Client: Which surface of the target does this minibinder cover? The target is cytochrome c oxidase assembly factor 6 from Schistosoma, possibly just one domain of it.

Target sequence: MKTSTDFISKSKREKCWKSRDAFWECVTDVIAKNSEPDDKLVRKQCNKQRKLYEEMCPRIWIEMLVGY

Starting binder: PREEFIEILRKLKKLRSELEKGGSSVKEIFKAIIRTARRLESILNSHGERALAKNASRIRKVLERNSKKISPKSLRLAVIFFMRFIASALFSQ

Predicted complex (target, then binder):
């Protein structure tokens, strides 16, 4: 039997949660500070944070389903 | 709390659809989004997702301050990110 098991250490989970919070904070800032924000502006301004979130949080594919 | 998140997600999907179709009153959709956001904030806090609740509150307050000038496009964006907050909360548990 084989299962794909990645035990996420406490440090890795904290990095995932911090990167998630940083990304959503960046998104929130863009929305709050612009009179007419759109998806392209958010993606451009928060691209670095999104990439880090994707790197630190391996469950990003579920959010892709919701984000559509 | 999972059932409550799913119920809110269903409501947000419906509101997004109404904004995209353009047939419903923007004023009524705005009111529904605000009510839904307040409920989402409450559930996020009770579920231990305080950072997400804070972000949802910030977006709701921006919408409230700009209620007369807010566009359907901006409302749609807010709904999308409220939905993403739900996904993040469900995924993190």
């Amino acid at each position: 039997m084989k299962t794909s098991t990645d035990f996420i250490s406490k440090s890795k989970r904290e990095k995932c949660w911090k990167s998630r919070d940083a990304f959503w904070e960046c998104v929130t800032d863009v929305i709050a500070k612009n009179s007419e924000p759109d998806d392209k502006l958010v993606r451009k301004q928060c691209n670095k944070q999104r990439k880090l979130y994707e790197e630190m949080c391996p469950r990003i594919w579920i959010e892709m389903l919701v984000g559509y | 709390p999972r059932e409550e998140f799913i119920e809110i997600l269903r409501k947000l999907k419906k509101l997004r659809s109404e904004l995209e179709k353009g047939g419903s009153s923007v004023k009524e959709i705005f009111k529904a989004i605000i009510r839904t956001a307040r409920r989402l904030e409450s559930i996020l806090n009770s579920h231990g997702e305080r950072a997400l609740a804070k972000n949802a509150s910030r977006i709701r307050k921006v919408l409230e301050r700009n209620s007369k000038k807010i566009s359907p496009k901006s409302l749609r964006l807010a709904v999308i990110f409220f939905m993403r907050f739900i996904a993040s909360a469900l995924f993190s548990q």

Consultant: The surface in question spans the target's helices, a connecting loop and its C-terminal end, though the starting binder has no reliable placement there. Every structure and binding effect I describe is computed, not measured in a laboratory. I compare each mutant with the parent, the best design so far.

Client: Would you expect V62I to loosen the binder's hold on the target?

Consultant: No, the predicted hold is about the same. The larger isoleucine, in binder helix 3, rests against target I31 and A32, but that greasy contact brings no clear gain, so V62 stays.

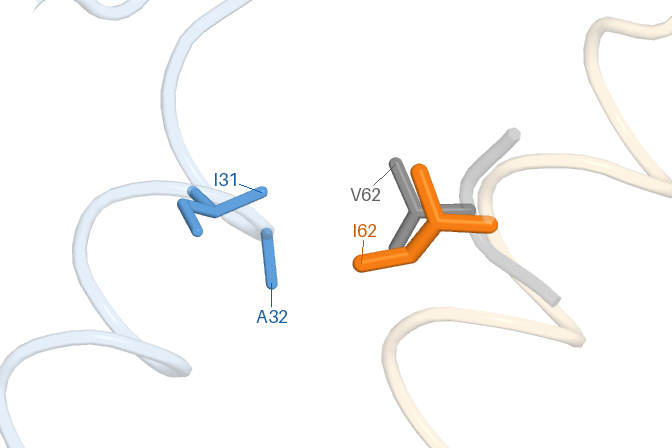
V62I beside target I31 and A32, with the old side chain gray, the new one orange and target residues blue. These views use one predicted model apiece and draw its polar contacts as dashes; the text counts only contacts that most of the models share.

Client: Tell me what K73I does to affinity.

Consultant: It lowers it, by prediction. A charge in binder helix 4 becomes a hydrophobic branch, but neither version docks convincingly, so no contact explains the drop.

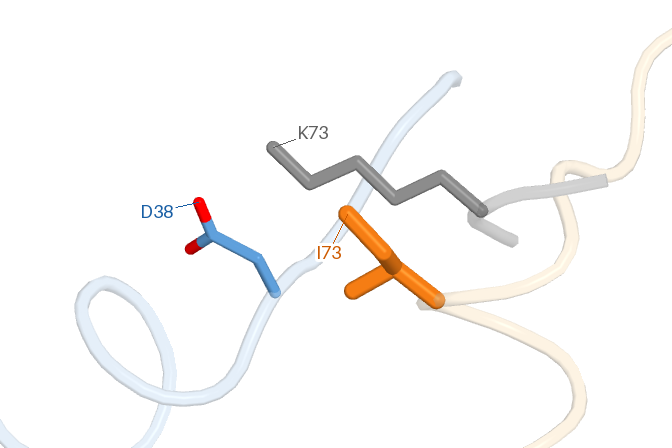
K73I with target D38.

Client: Suppose I introduce E49K+L52F. What happens to binding?

Consultant: Predicted binding decreases. The pair reverses a charge in a binder loop and adds a ring to helix 3. The placement stays uncertain, and I can't separate their effects.

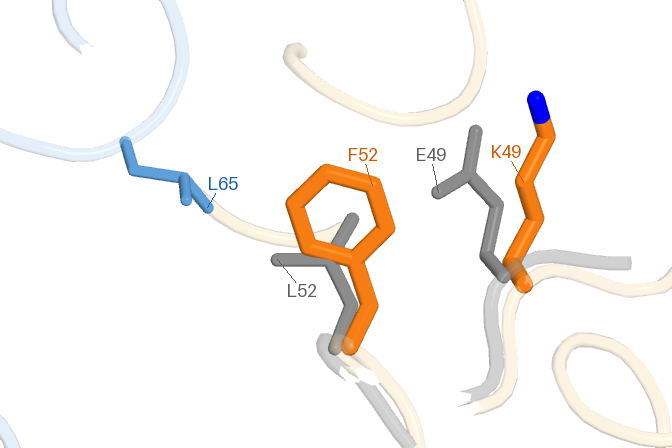
E49K+L52F with target L65, the old binder laid onto the new pose.

Client: Is R58Q+K73H expected to increase affinity?

Consultant: No, a decrease is expected. Binder helices 3 and 4 each give up a long, positive side chain, but without a trustworthy complex the cause is unclear.

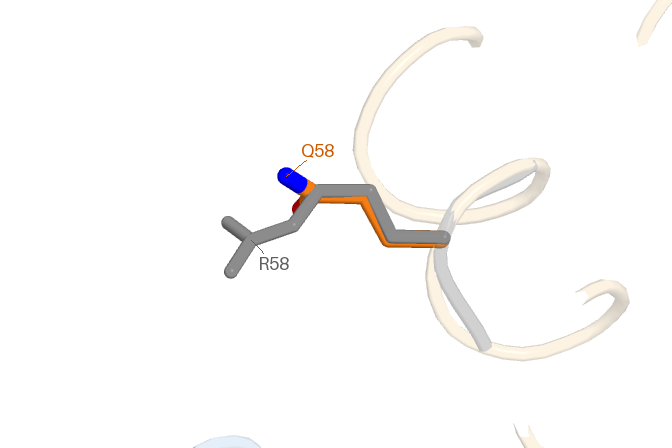
R58Q, the old binder laid onto the new pose, with no target residue close enough to draw.

Client: With E49L, would you call the binder stronger or weaker?

Consultant: Neither; it is predicted to be comparable. Trading the loop's acid for a hydrophobe leaves the docking unresolved, and the starting design remains the parent.

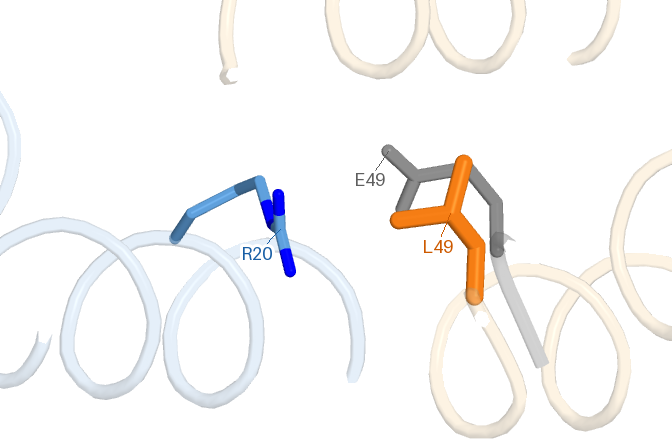
E49L with target R20.

Client: Would L77S loosen the hold?

Consultant: No, the modelled hold tightens greatly. The binder now finds a definite position, with this helix 4 serine against P37 in the target's loop. A small polar side chain probably fits that acidic loop better than a bulky leucine. This mutant becomes the parent.

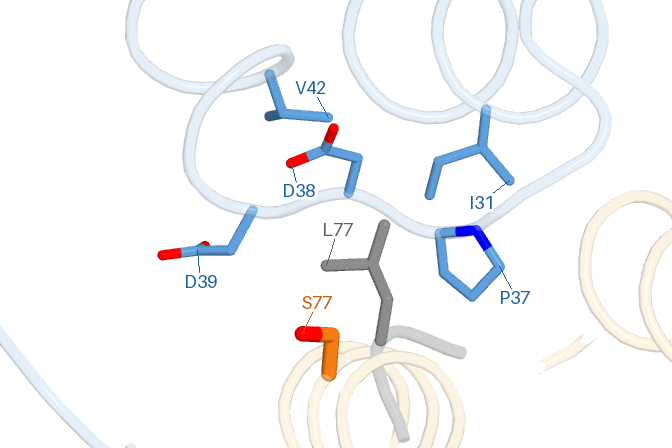
L77S with target I31, P37, D38, D39 and V42.

Client: What does I59R do to affinity?

Consultant: It lowers predicted affinity sharply. In the parent, I59 of helix 3 lies against target I31; with arginine, the binder has no dependable placement. A long, charged side chain presumably suits that hydrophobic spot poorly.

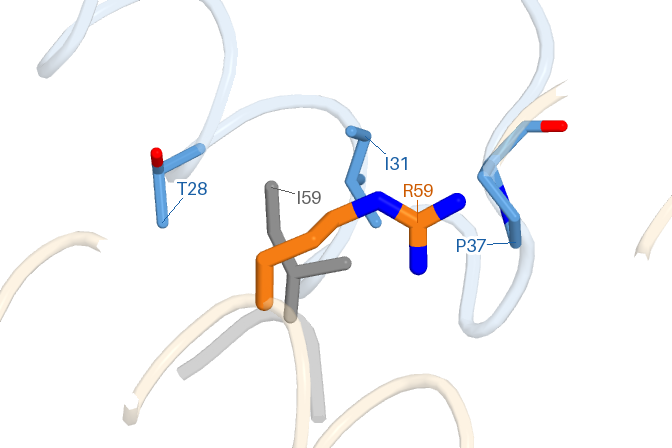
I59R laid onto the parent's pose, with target T28, I31 and P37.

Client: And if I introduce A87L, what happens to binding?

Consultant: Predicted binding stays put. The helix 4 alanine has no consistent partner, whereas leucine reaches target Y68. Meanwhile binder V62 loses target I31, so gain and loss may cancel. A87 stays.

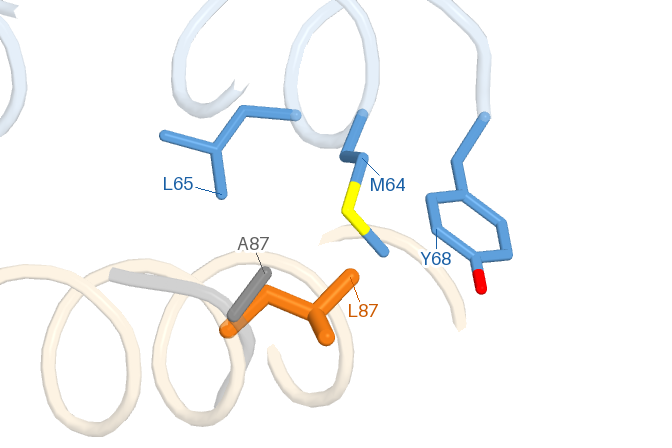
A87L with target M64, L65 and Y68.

Client: Is E49D expected to raise affinity?

Consultant: No, it is expected to fall. In this docked parent, binder E49 forms a salt bridge with target R20. Aspartate keeps the charge but is one carbon shorter, and apparently cannot reach. Helix 3 also rearranges its contacts, gaining target R20 and T28 but losing W24, I31 and S35.

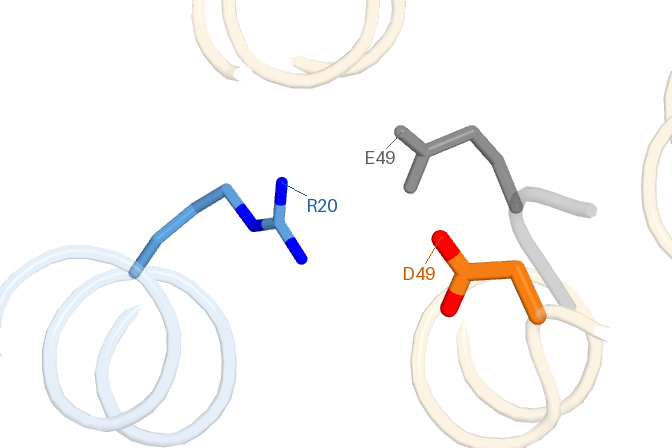
E49D with target R20.

Client: Would L52I+S88A make a stronger or weaker binder?

Consultant: Weaker, in the prediction. Binder L52 leans on target W24, while isoleucine only grazes R20. Binder S88, in helix 4, touches target R20 and hydrogen-bonds to W24 and Y53; alanine has no hydroxyl and just brushes R20 and W24. Both positions lose grip, so either could be responsible.

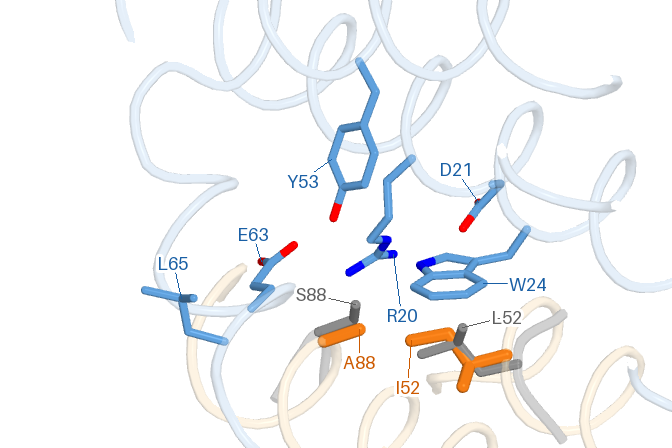
L52I+S88A with target R20, D21, W24 and Y53.

Client: Would you expect L52Y to loosen the hold?

Consultant: Yes, it is predicted to loosen a great deal. Yet tyrosine keeps leucine's contact with target W24 and adds R20, while binder I59 gains target T28. The contacts don't explain this loss, and more of them need not mean a better design.

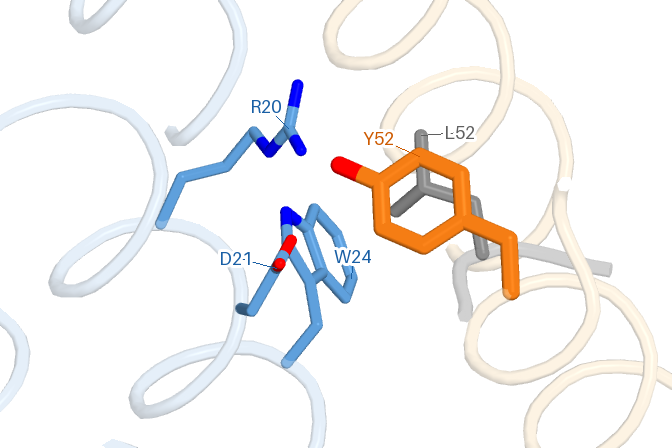
L52Y with target R20, D21 and W24.

Client: Tell me what N66Y+F85I does to affinity.

Consultant: It raises predicted affinity. In helix 3, N66 only skims target S35, whereas the broader tyrosine settles against it. In helix 4, isoleucine keeps phenylalanine's contact with target W24 using less bulk. Binder L52 also gains target R20, and binder R58 and I59 engage target T28, R58 through a hydrogen bond. The helices may seat better, though I can't credit either mutation alone. Both join the parent.

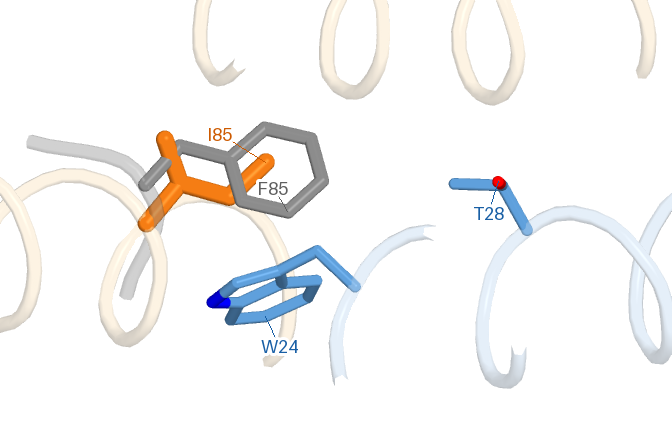
F85I with target W24 and T28.

Client: Suppose I introduce S88W. What happens to binding?

Consultant: Computed binding increases. Serine's hydrogen bonds to target W24 and Y53 go, but tryptophan lies against both, keeps R20, and extends to C57 and L65. Binder A87 and F91 gain target Y68 and L65 respectively, and binder R84 hydrogen-bonds to Y68's backbone, although binder S92 stops nestling against target R20. Filling this largely hydrophobic site seems worth more than the serine's bonds. W88 is carried forward.

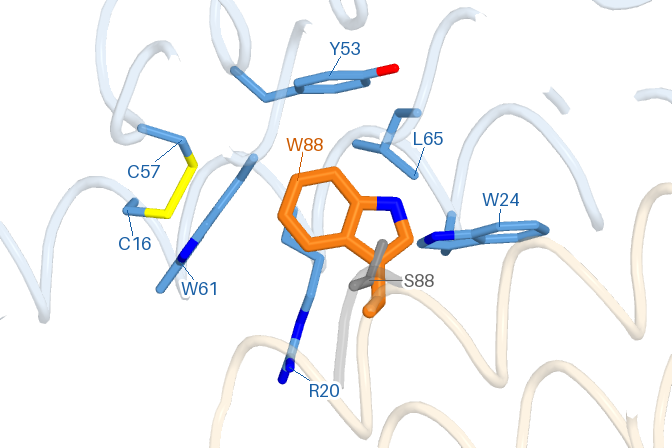
S88W with target C16, R20, W24, Y53, C57, W61 and L65.

Client: Is S77A expected to increase affinity?

Consultant: No, a large decrease is expected. Binder S77 sits against target P37 and D38 and hydrogen-bonds to the backbone of D39. Alanine removes just the hydroxyl, and the docking becomes unreliable, as it is with the original leucine. Small size alone seems insufficient; the hydrogen bond probably anchors the loop.

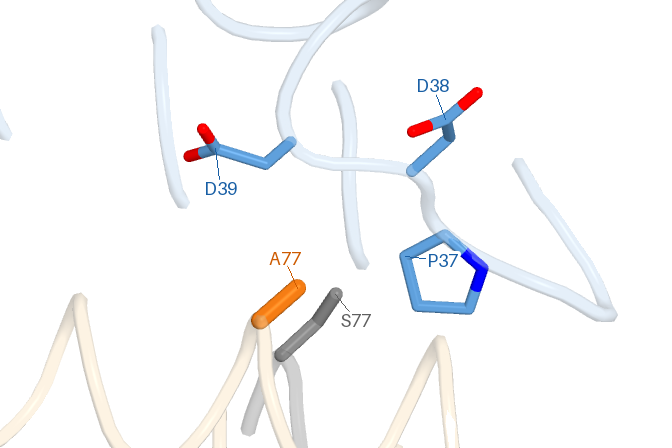
S77A with target P37, D38 and D39.

Client: Would you call F81Y stronger or weaker?

Consultant: Much weaker, by prediction. Binder F81, in helix 4, is enclosed by target W24, V27, I31, V42 and the loop from P37 to D39. With tyrosine, no credible placement remains. The pocket likely lacks room for the extra hydroxyl, or a well-placed partner for it.

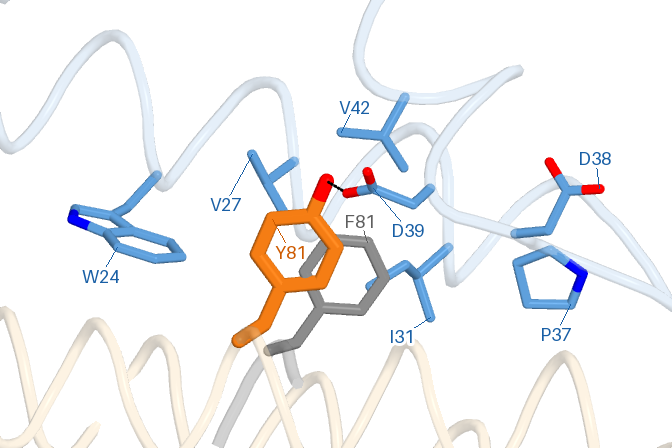
F81Y with target W24, V27, I31, P37, D38, D39 and V42.

Client: Would R84A loosen the hold?

Consultant: Yes, the modelled hold loosens severely. Binder R84 stretches from helix 4 along target W24 and Y68, forms a salt bridge with D39 and hydrogen-bonds to Y68's backbone. Alanine can supply little of that, and the complex becomes uncertain. Those interactions evidently outweigh any repulsion from nearby target R43.

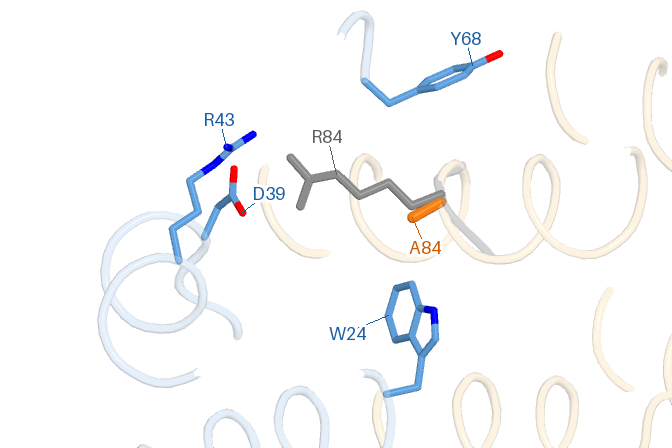
R84A laid onto the parent's pose, with target W24, D39, R43 and Y68.

Client: What does N55Q+W88E do to affinity?

Consultant: It lowers it steeply, in the prediction. Binder N55, in helix 3, fits against target W24 and T28, and glutamine lengthens it. Glutamate replaces W88's broad ring with a charge among target W24, Y53, C57 and L65. The mutant has no convincing placement. I suspect the glutamate, despite nearby target R20, but neither mutation appears alone.

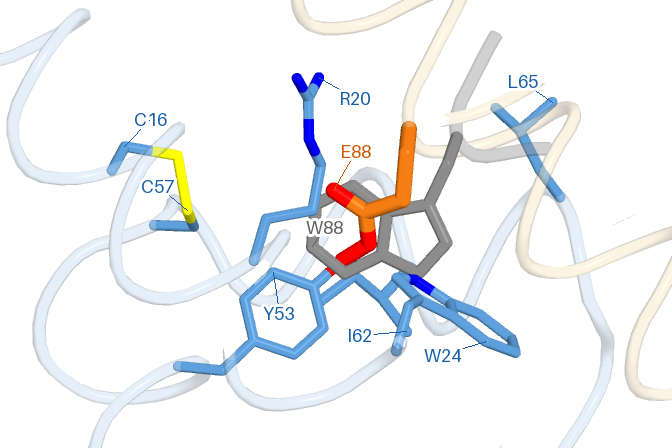
W88E with target C16, R20, W24, Y53, C57 and L65.

Client: Which design comes out best overall?

Consultant: The one carrying N66Y+L77S+F85I+S88W. It has a confidently modelled interface and is predicted to bind far better than the start.

Final binder: PREEFIEILRKLKKLRSELEKGGSSVKEIFKAIIRTARRLESILNSHGERALAKNASRIRKVLERYSKKISPKSLRSAVIFFMRIIAWALFSQ

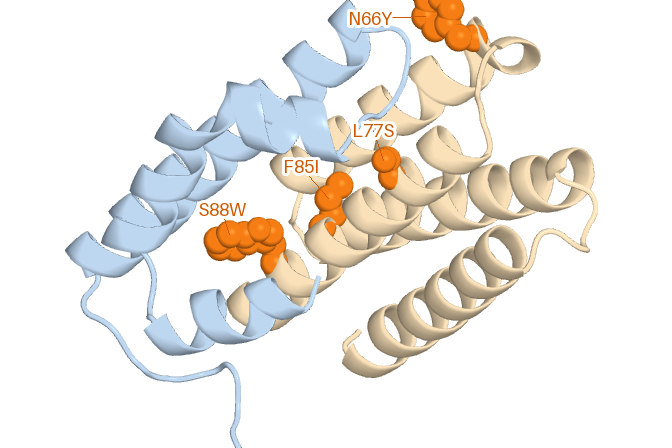
The final complex, target pale blue and binder pale orange, with side chains that differ from the start as orange spheres.

Client: So what does this target want from a binder?

Consultant: The predictions favor a core built on binder helix 4: serine at 77 to hydrogen-bond with the target's loop, phenylalanine at 81 for the pocket beside it, arginine at 84 to link target D39 and Y68, and tryptophan at 88 to fill the site between target W24, Y53 and L65.

Around that core, they favor binder E49 reaching target R20, L52 against target W24, and a hydrophobic I59 against target I31. Binder Y66 and I85 are supported only as a pair.

They argue against leucine or alanine at binder position 77, tyrosine at 52 or 81, arginine at 59, shortening 49 or 84, and probably an acid at 88. Extra hydrophobic bulk at 62 or 87 brings no predicted gain in the parents that receive it. This surface appears to reward a precise fit more than size alone.